A tyrosine on a helix is the most distinctive residue of a site otherwise built largely from strands and loops, where hydrophobic side chains mix with lysines and aspartates. The site belongs to a HicA family toxin of a type II toxin-antitoxin system from Euryarchaeota, and the sequence used may be one domain of that protein.

Target sequence: MNRRETYEHLKHNPKNVRFKDLCRAAETFGFRRKGGKGSHTVYVRDGIPDILNFQNVKEKAKPYQVRQLLKIIEHYTLLVDEDAT

Starting nanobody: QVQLVESGGGLVQPGGSLRLSCVASGFTISGNDNLAVGWFRQAPGKEREGLSLIADFGGGYTSYSDSVKGRFTISRDNAKNTVYLQMNSLKPEDTAVYYCVARFWDDDEFYDYWGQGTQVTVSS

Co-folded model of the target and the binder:
Amino acid sequence: MNRRETYEHLKHNPKNVRFKDLCRAAETFGFRRKGGKGSHTVYVRDGIPDILNFQNVKEKAKPYQVRQLLKIIEHYTLLVDEDAT
Amino acid sequence: QVQLVESGGGLVQPGGSLRLSCVASGFTISGNDNLAVGWFRQAPGKEREGLSLIADFGGGYTSYSDSVKGRFTISRDNAKNTVYLQMNSLKPEDTAVYYCVARFWDDDEFYDYWGQGTQVTVSS
């Protein structure tokens, strides 16, 4: 899935997102795994002074963590038209 | 009680430098993988803008927004429980109130603590 498809998927239904899909979404938007403890996985991206902390809850992502990624995508305009470059 | 106190703001000419300090109390700025400390700013009539953050994440991590990368440097002195923002090559558009922010998290949510802010004015 490209960035636009990923964003639309998350935005359409943030309450029903699998943990793996949230992690893949972060990576699609240029975040990388930096570490984590227990059920948490931390993601960061150079150029974005913010962090993502995702928790796997029975294969599901928490909705507030999905919304946090959406806020970052929107705030930093990460839906750059990379397909045209 | 978590407190953050910024200092080091003031009036500076374009091209000049300032170093902001953020003294933390009620928590330790290092040794906690569930903590990040960063800097935000807000100019009159504009939204708050994230500038930089520093965290441990098991090995140390810093990040910068593209608007300040190369000009601003975040650092810390763990013995003084203090985070710094070194600001070089200042421009009039850097004029704003600068805030130190500590973000904690647990399993469920983020908790943000903000300082009161320090004014930086870049003008001839």

All structures and binding changes here were computed rather than measured, and reflect how a structure prediction rated each variant's interface.

In the starting model, the binder's CDR2 residues L53, F57 and Y61 lay across the target's strands and an adjoining loop, with framework residue S65 against target P49. From CDR3, R103 formed a salt bridge with target D50, W105 rested on target I51 and N53, and D107 shared a backbone hydrogen bond with target K62. Substitutions always refer to the binder.

## Design 1: F57E

F57E, in CDR2, came out behind the starting design in the prediction. The phenylalanine had rested against target K34, V42, V44 and I51, whereas the glutamate variant could not be placed reliably. A charged group probably made a poor replacement for a ring on this mostly hydrophobic patch.

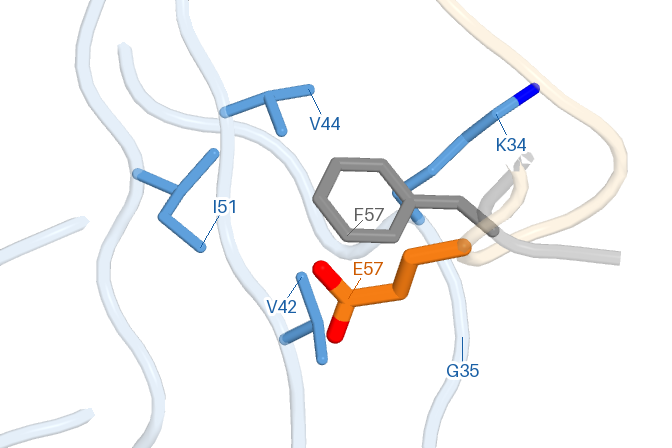
F57E laid onto the earlier pose, with the old side chain in gray, the new one in orange, and target K34, V42, V44 and I51 in blue. Here and below, any dashes link polar atoms that lie close in one sampled model; the text goes by what most predictions agree on, which may be fewer bonds.

## Design 2: Y61K

The prediction put Y61K, also in CDR2, behind the start. The tyrosine had packed against target K34 and V44, and no dependable pose emerged with lysine. Losing the ring and bringing a positive charge near target K34 were both plausible costs.

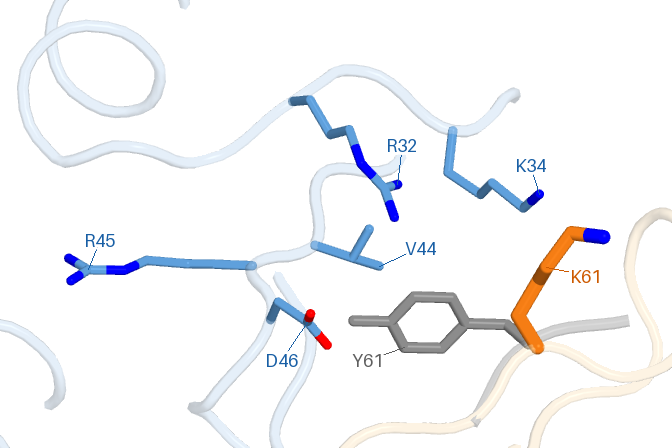
Y61K superimposed on the earlier pose, near target R32, K34 and V44.

## Design 3: Y61F

Y61F finished about level with the start and was not kept. The ring still met target K34 but exchanged V44 for V42. Elsewhere, binder S63 gained a hydrogen bond to the backbone of target P49 and binder F57 reached target N53, while binder L53 and W105 lost target D50 and I51, respectively. The tyrosine's hydroxyl appeared dispensable.

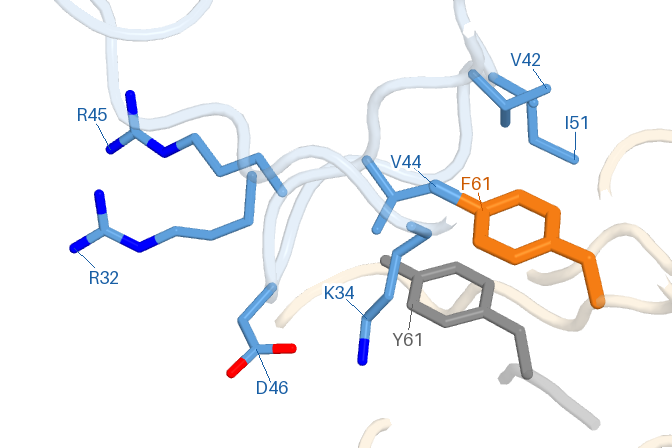
Y61F among target K34, V42, V44 and I51.

## Design 4: E109W

In CDR3, E109W left the prediction essentially unchanged. Glutamate and tryptophan alike only grazed Y64, the tyrosine on the target's helix, so the large ring apparently found no useful surface to cover.

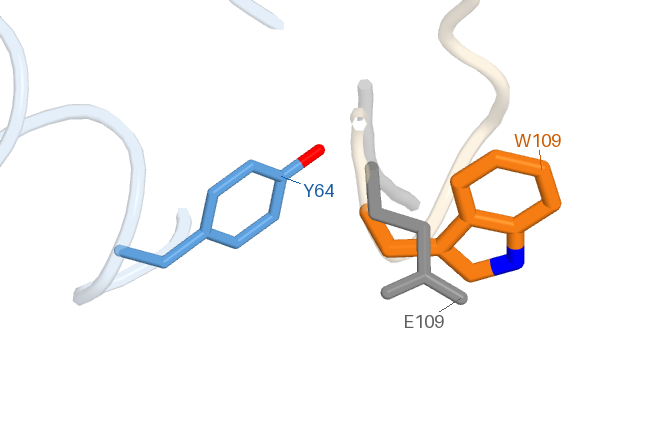
E109W beside target Y64.

## Design 5: D106E

D106E came out roughly even with the start, which remained the running best. This CDR3 aspartate had made only marginal contact with target Y64. Glutamate preserved the charge on a longer side chain, but its pose was too uncertain to interpret.

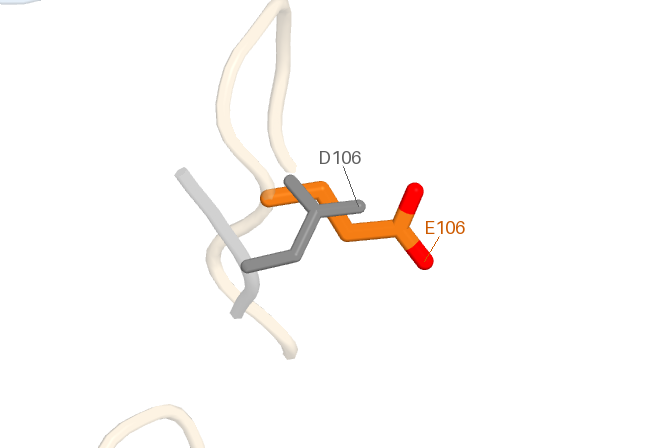
D106E, with no target residue close enough to be drawn.

## Design 6: E109G

E109G came out ahead in the prediction and became the running best. Glycine, like glutamate, hardly touched target Y64, so the contacts did not explain the gain. Because tryptophan had also removed the charge without benefit, glycine may have helped through the backbone freedom it gave CDR3.

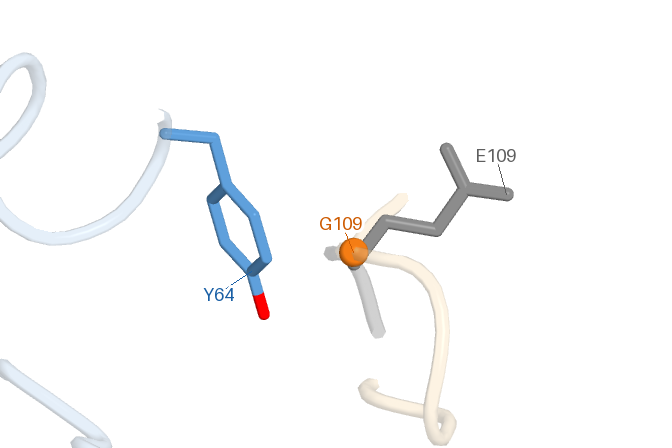
E109G shown with target Y64.

## Design 7: L53V

Made on the E109G background, L53V was about level with the running best and was not retained. The leucine in CDR2 had contacted target P49, D50 and I51, and the shorter valine kept P49 and I51. Binder Y61 picked up target I51, while binder S63 lost a hydrogen bond to the backbone of target I48. Either aliphatic side chain seemed adequate against this loop.

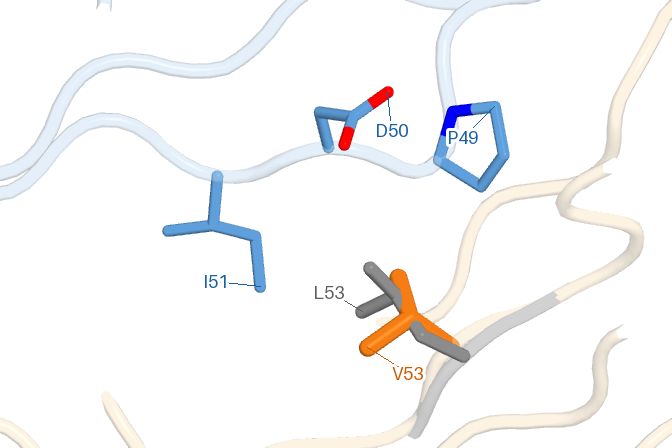
L53V next to target P49, D50 and I51.

## Design 8: G60D

With G60D, the design fell behind in the prediction. The CDR2 glycine had made a backbone hydrogen bond with target K34, and the aspartate variant yielded no trustworthy pose. An acid might seem suited to a nearby lysine, but adding a side chain may have disturbed the backbone shape that allowed the bond.

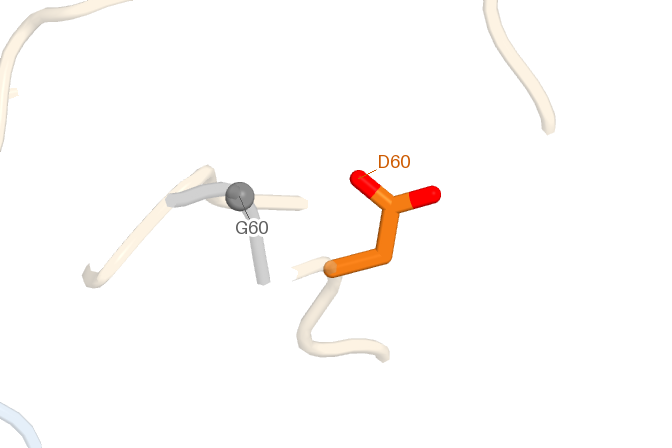
G60D, without any target residue near enough to show.

## Design 9: W105E

W105E came out far ahead in the prediction and joined E109G in the running best. The CDR3 tryptophan had lain against target I51 and N53, whereas glutamate hydrogen-bonded to target Y64, and the pose shifted. Binder Y61 gained target V42 and I51, binder F57 traded target K34 for N53, and binder L53 lost target P49 and D50. The improvement may have reflected both the new polar contact and a better seating of the CDR2 rings once the bulky tryptophan was gone.

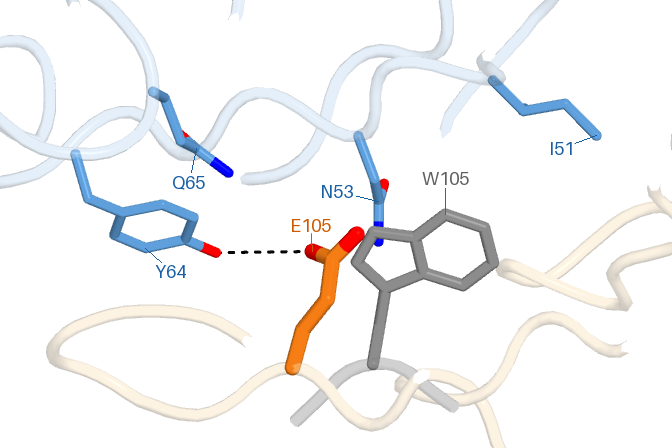
W105E with target I51, N53, Y64 and Q65.

## Design 10: D33I/Y61L

The pair D33I/Y61L ended up behind the new running best. In CDR1, D33 had formed a salt bridge with target K37, while isoleucine instead packed against target H40 and made a backbone hydrogen bond with target N53. Leucine at binder position 61 held target K34 and V42 but lost I51, and binder K69 gained contact with target D46. The missing charge pair, the missing ring or both could have been responsible.

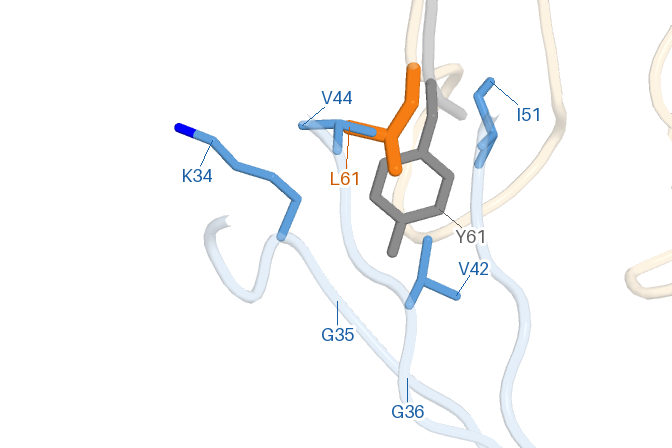
Y61L near target K34, V42, V44 and I51.

## Design 11: E105N

E105N dropped far behind in the prediction. The glutamate's hydrogen bond to target Y64 disappeared, and asparagine merely brushed target N53 and Y64. This suggested that removing the tryptophan was not the whole benefit at this position, and that the glutamate's reach, charge or both mattered.

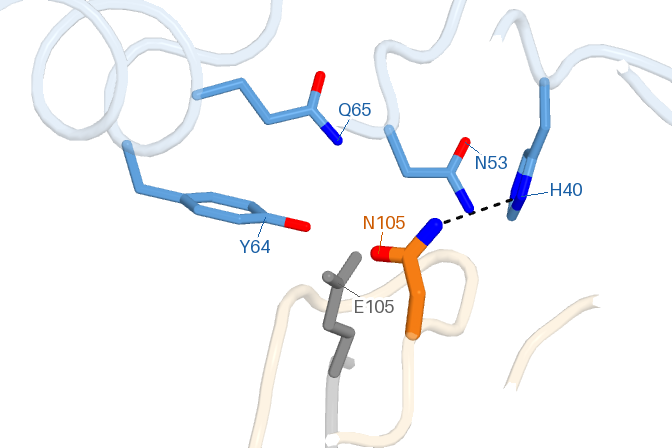
E105N alongside target H40, N53, Y64 and Q65.

## Design 12: Y61N

The prediction placed Y61N far behind the running best. Tyrosine had spanned target K34, V42 and I51, of which asparagine retained only I51. Binder L53 also lost target I51, although binder K69 gained target D46. A small polar amide probably could not cover the nonpolar surface available to a ring.

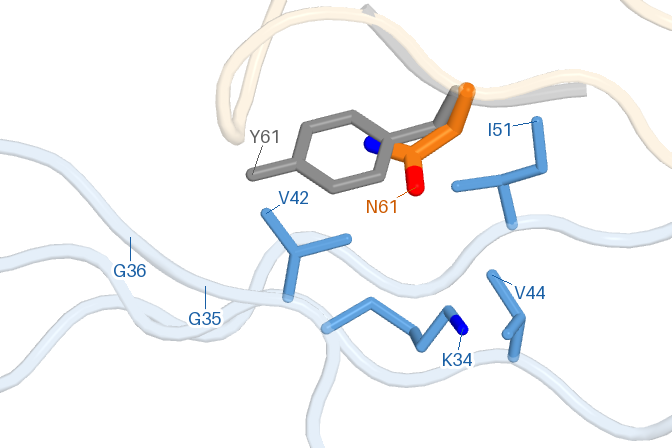
Y61N facing target K34, V42, V44 and I51.

## Design 13: D107V

D107V, in CDR3, came out far behind. In the running best, the aspartate formed a salt bridge with target K62, while valine scarcely reached target K62 or Y64. Replacing the lysine's charged partner with a nonpolar group was a likely cost, though the branched valine may also have altered the loop's shape.

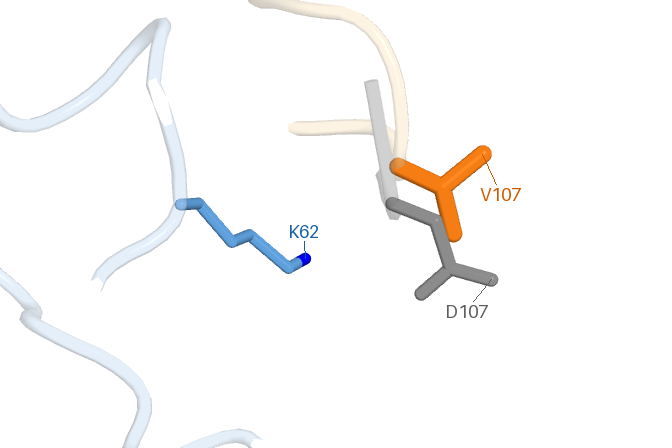
D107V beside target K62.

## Design 14: I54P/Y61Q

Together, I54P/Y61Q put the design far behind in the prediction. Binder I54 had only skimmed target I51, whereas Y61 had covered target K34, V42 and I51. The variant had no reliable pose. Proline may have distorted the CDR2 backbone and glutamine removed the ring, but their effects could not be separated.

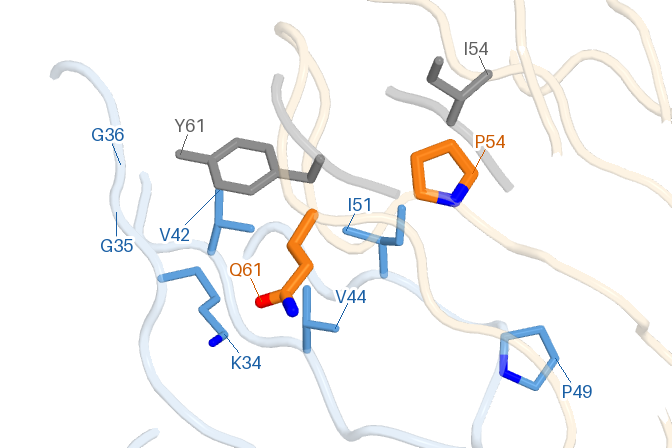
I54P/Y61Q laid onto the earlier pose, with target K34, V42, P49 and I51.

## Design 15: D106G/F110L

D106G/F110L came out ahead in the prediction, and both CDR3 substitutions were carried forward. The aspartate had lain at the fringe of target K62 and Y64, whereas glycine made a backbone hydrogen bond with Y64. Leucine packed against target Y64 and Q68, as phenylalanine had.

Binder E105 moved its hydrogen bond from target Y64 to N53, binder K69 gained target D46, and binder D107 lost its salt bridge with target K62. That bridge was therefore not needed in every arrangement of the loop. CDR3 may have settled better against the helix, but neither substitution was tested alone.

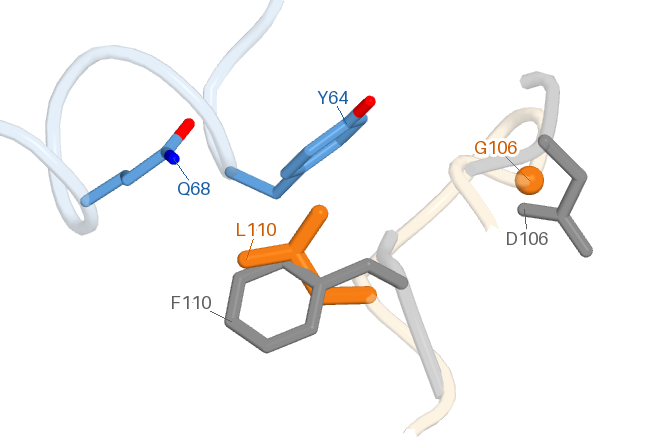
D106G/F110L with target Y64 and Q68.

## Design 16: F57Y

F57Y made little difference to the prediction and was not adopted. Both rings contacted target V42, I51 and N53. The added hydroxyl seemed to be accommodated without contributing, much as the two aromatic residues had been interchangeable at binder position 61.

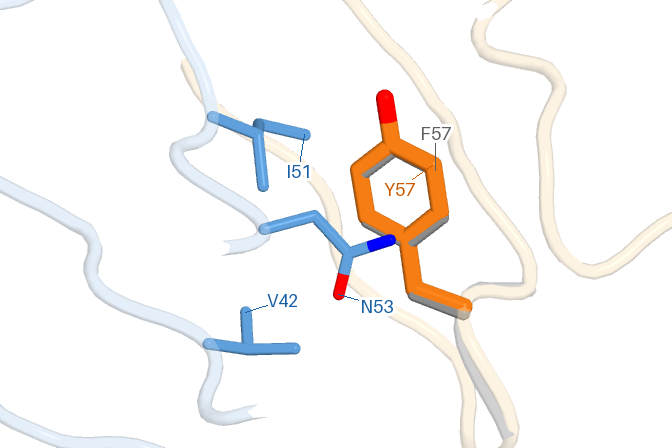
F57Y against target V42, I51 and N53.

## Design 17: F57H/E105I

The combination F57H/E105I finished far behind the running best. Binder F57 had covered target V42, I51 and N53, and E105 had hydrogen-bonded to that same asparagine. The variant could not be positioned with confidence. Histidine made the ring more polar and isoleucine removed the side-chain hydrogen bond, so either change could have contributed.

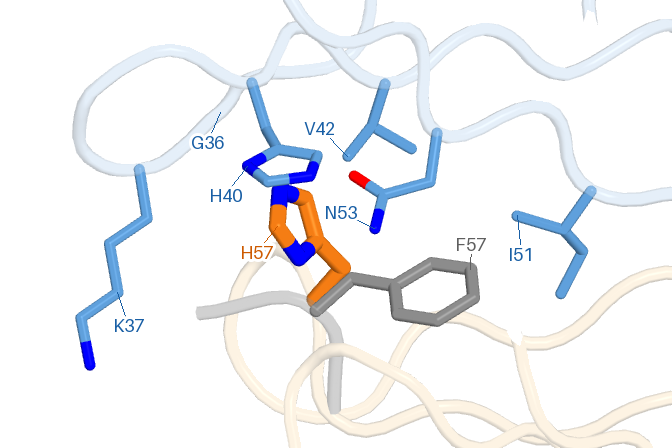
F57H superimposed on the earlier pose, near target H40, V42, I51 and N53.

## Design 18: T62I

T62I came out about even in the prediction, leaving the running best in place. At this CDR2 position, both threonine and isoleucine made only glancing contact with target V44 and I51. The extra hydrophobicity was probably too peripheral to matter.

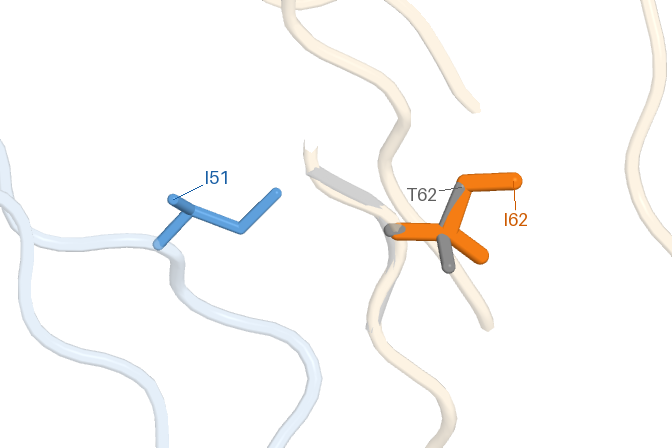
T62I shown with target I51.

## The best design and what the predictions favored

The best design overall was design 15, which carried W105E/D106G/E109G/F110L. It came out far ahead of the start in the prediction, with a confidently modelled interface.

Final sequence: QVQLVESGGGLVQPGGSLRLSCVASGFTISGNDNLAVGWFRQAPGKEREGLSLIADFGGGYTSYSDSVKGRFTISRDNAKNTVYLQMNSLKPEDTAVYYCVARFEGDDGLYDYWGQGTQVTVSS

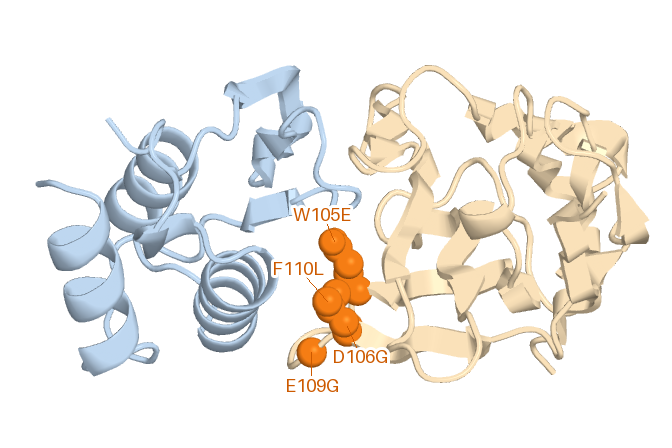
The whole final complex, with the target in pale blue, the binder in pale orange and the side chains that differ from the start as orange spheres.

The predictions favored aromatic rings at binder positions 57 and 61, over target V42 and I51, with phenylalanine or tyrosine serving at either. Leucine or valine sufficed at binder position 53. Around this hydrophobic center, the final model paired binder D33, K69 and R103 with the opposite charges of target K37, D46 and D50, and framework residues 63 to 66 lined the target's G47 to P49 loop. None of these surrounding positions was varied alone.

In CDR3, the predictions preferred glutamate at 105, able to hydrogen-bond to target Y64 or N53, and glycine at 109. Glycine at 106 and leucine at 110 were favored as a pair against the target's helix, and aspartate at 107 was much preferred to valine.

The substitutions to avoid, as modelled, were those that replaced either CDR2 ring with a charged or small polar side chain, put aspartate in place of binder G60, or exchanged the glutamate at 105 for a shorter amide or a bulky hydrophobic residue.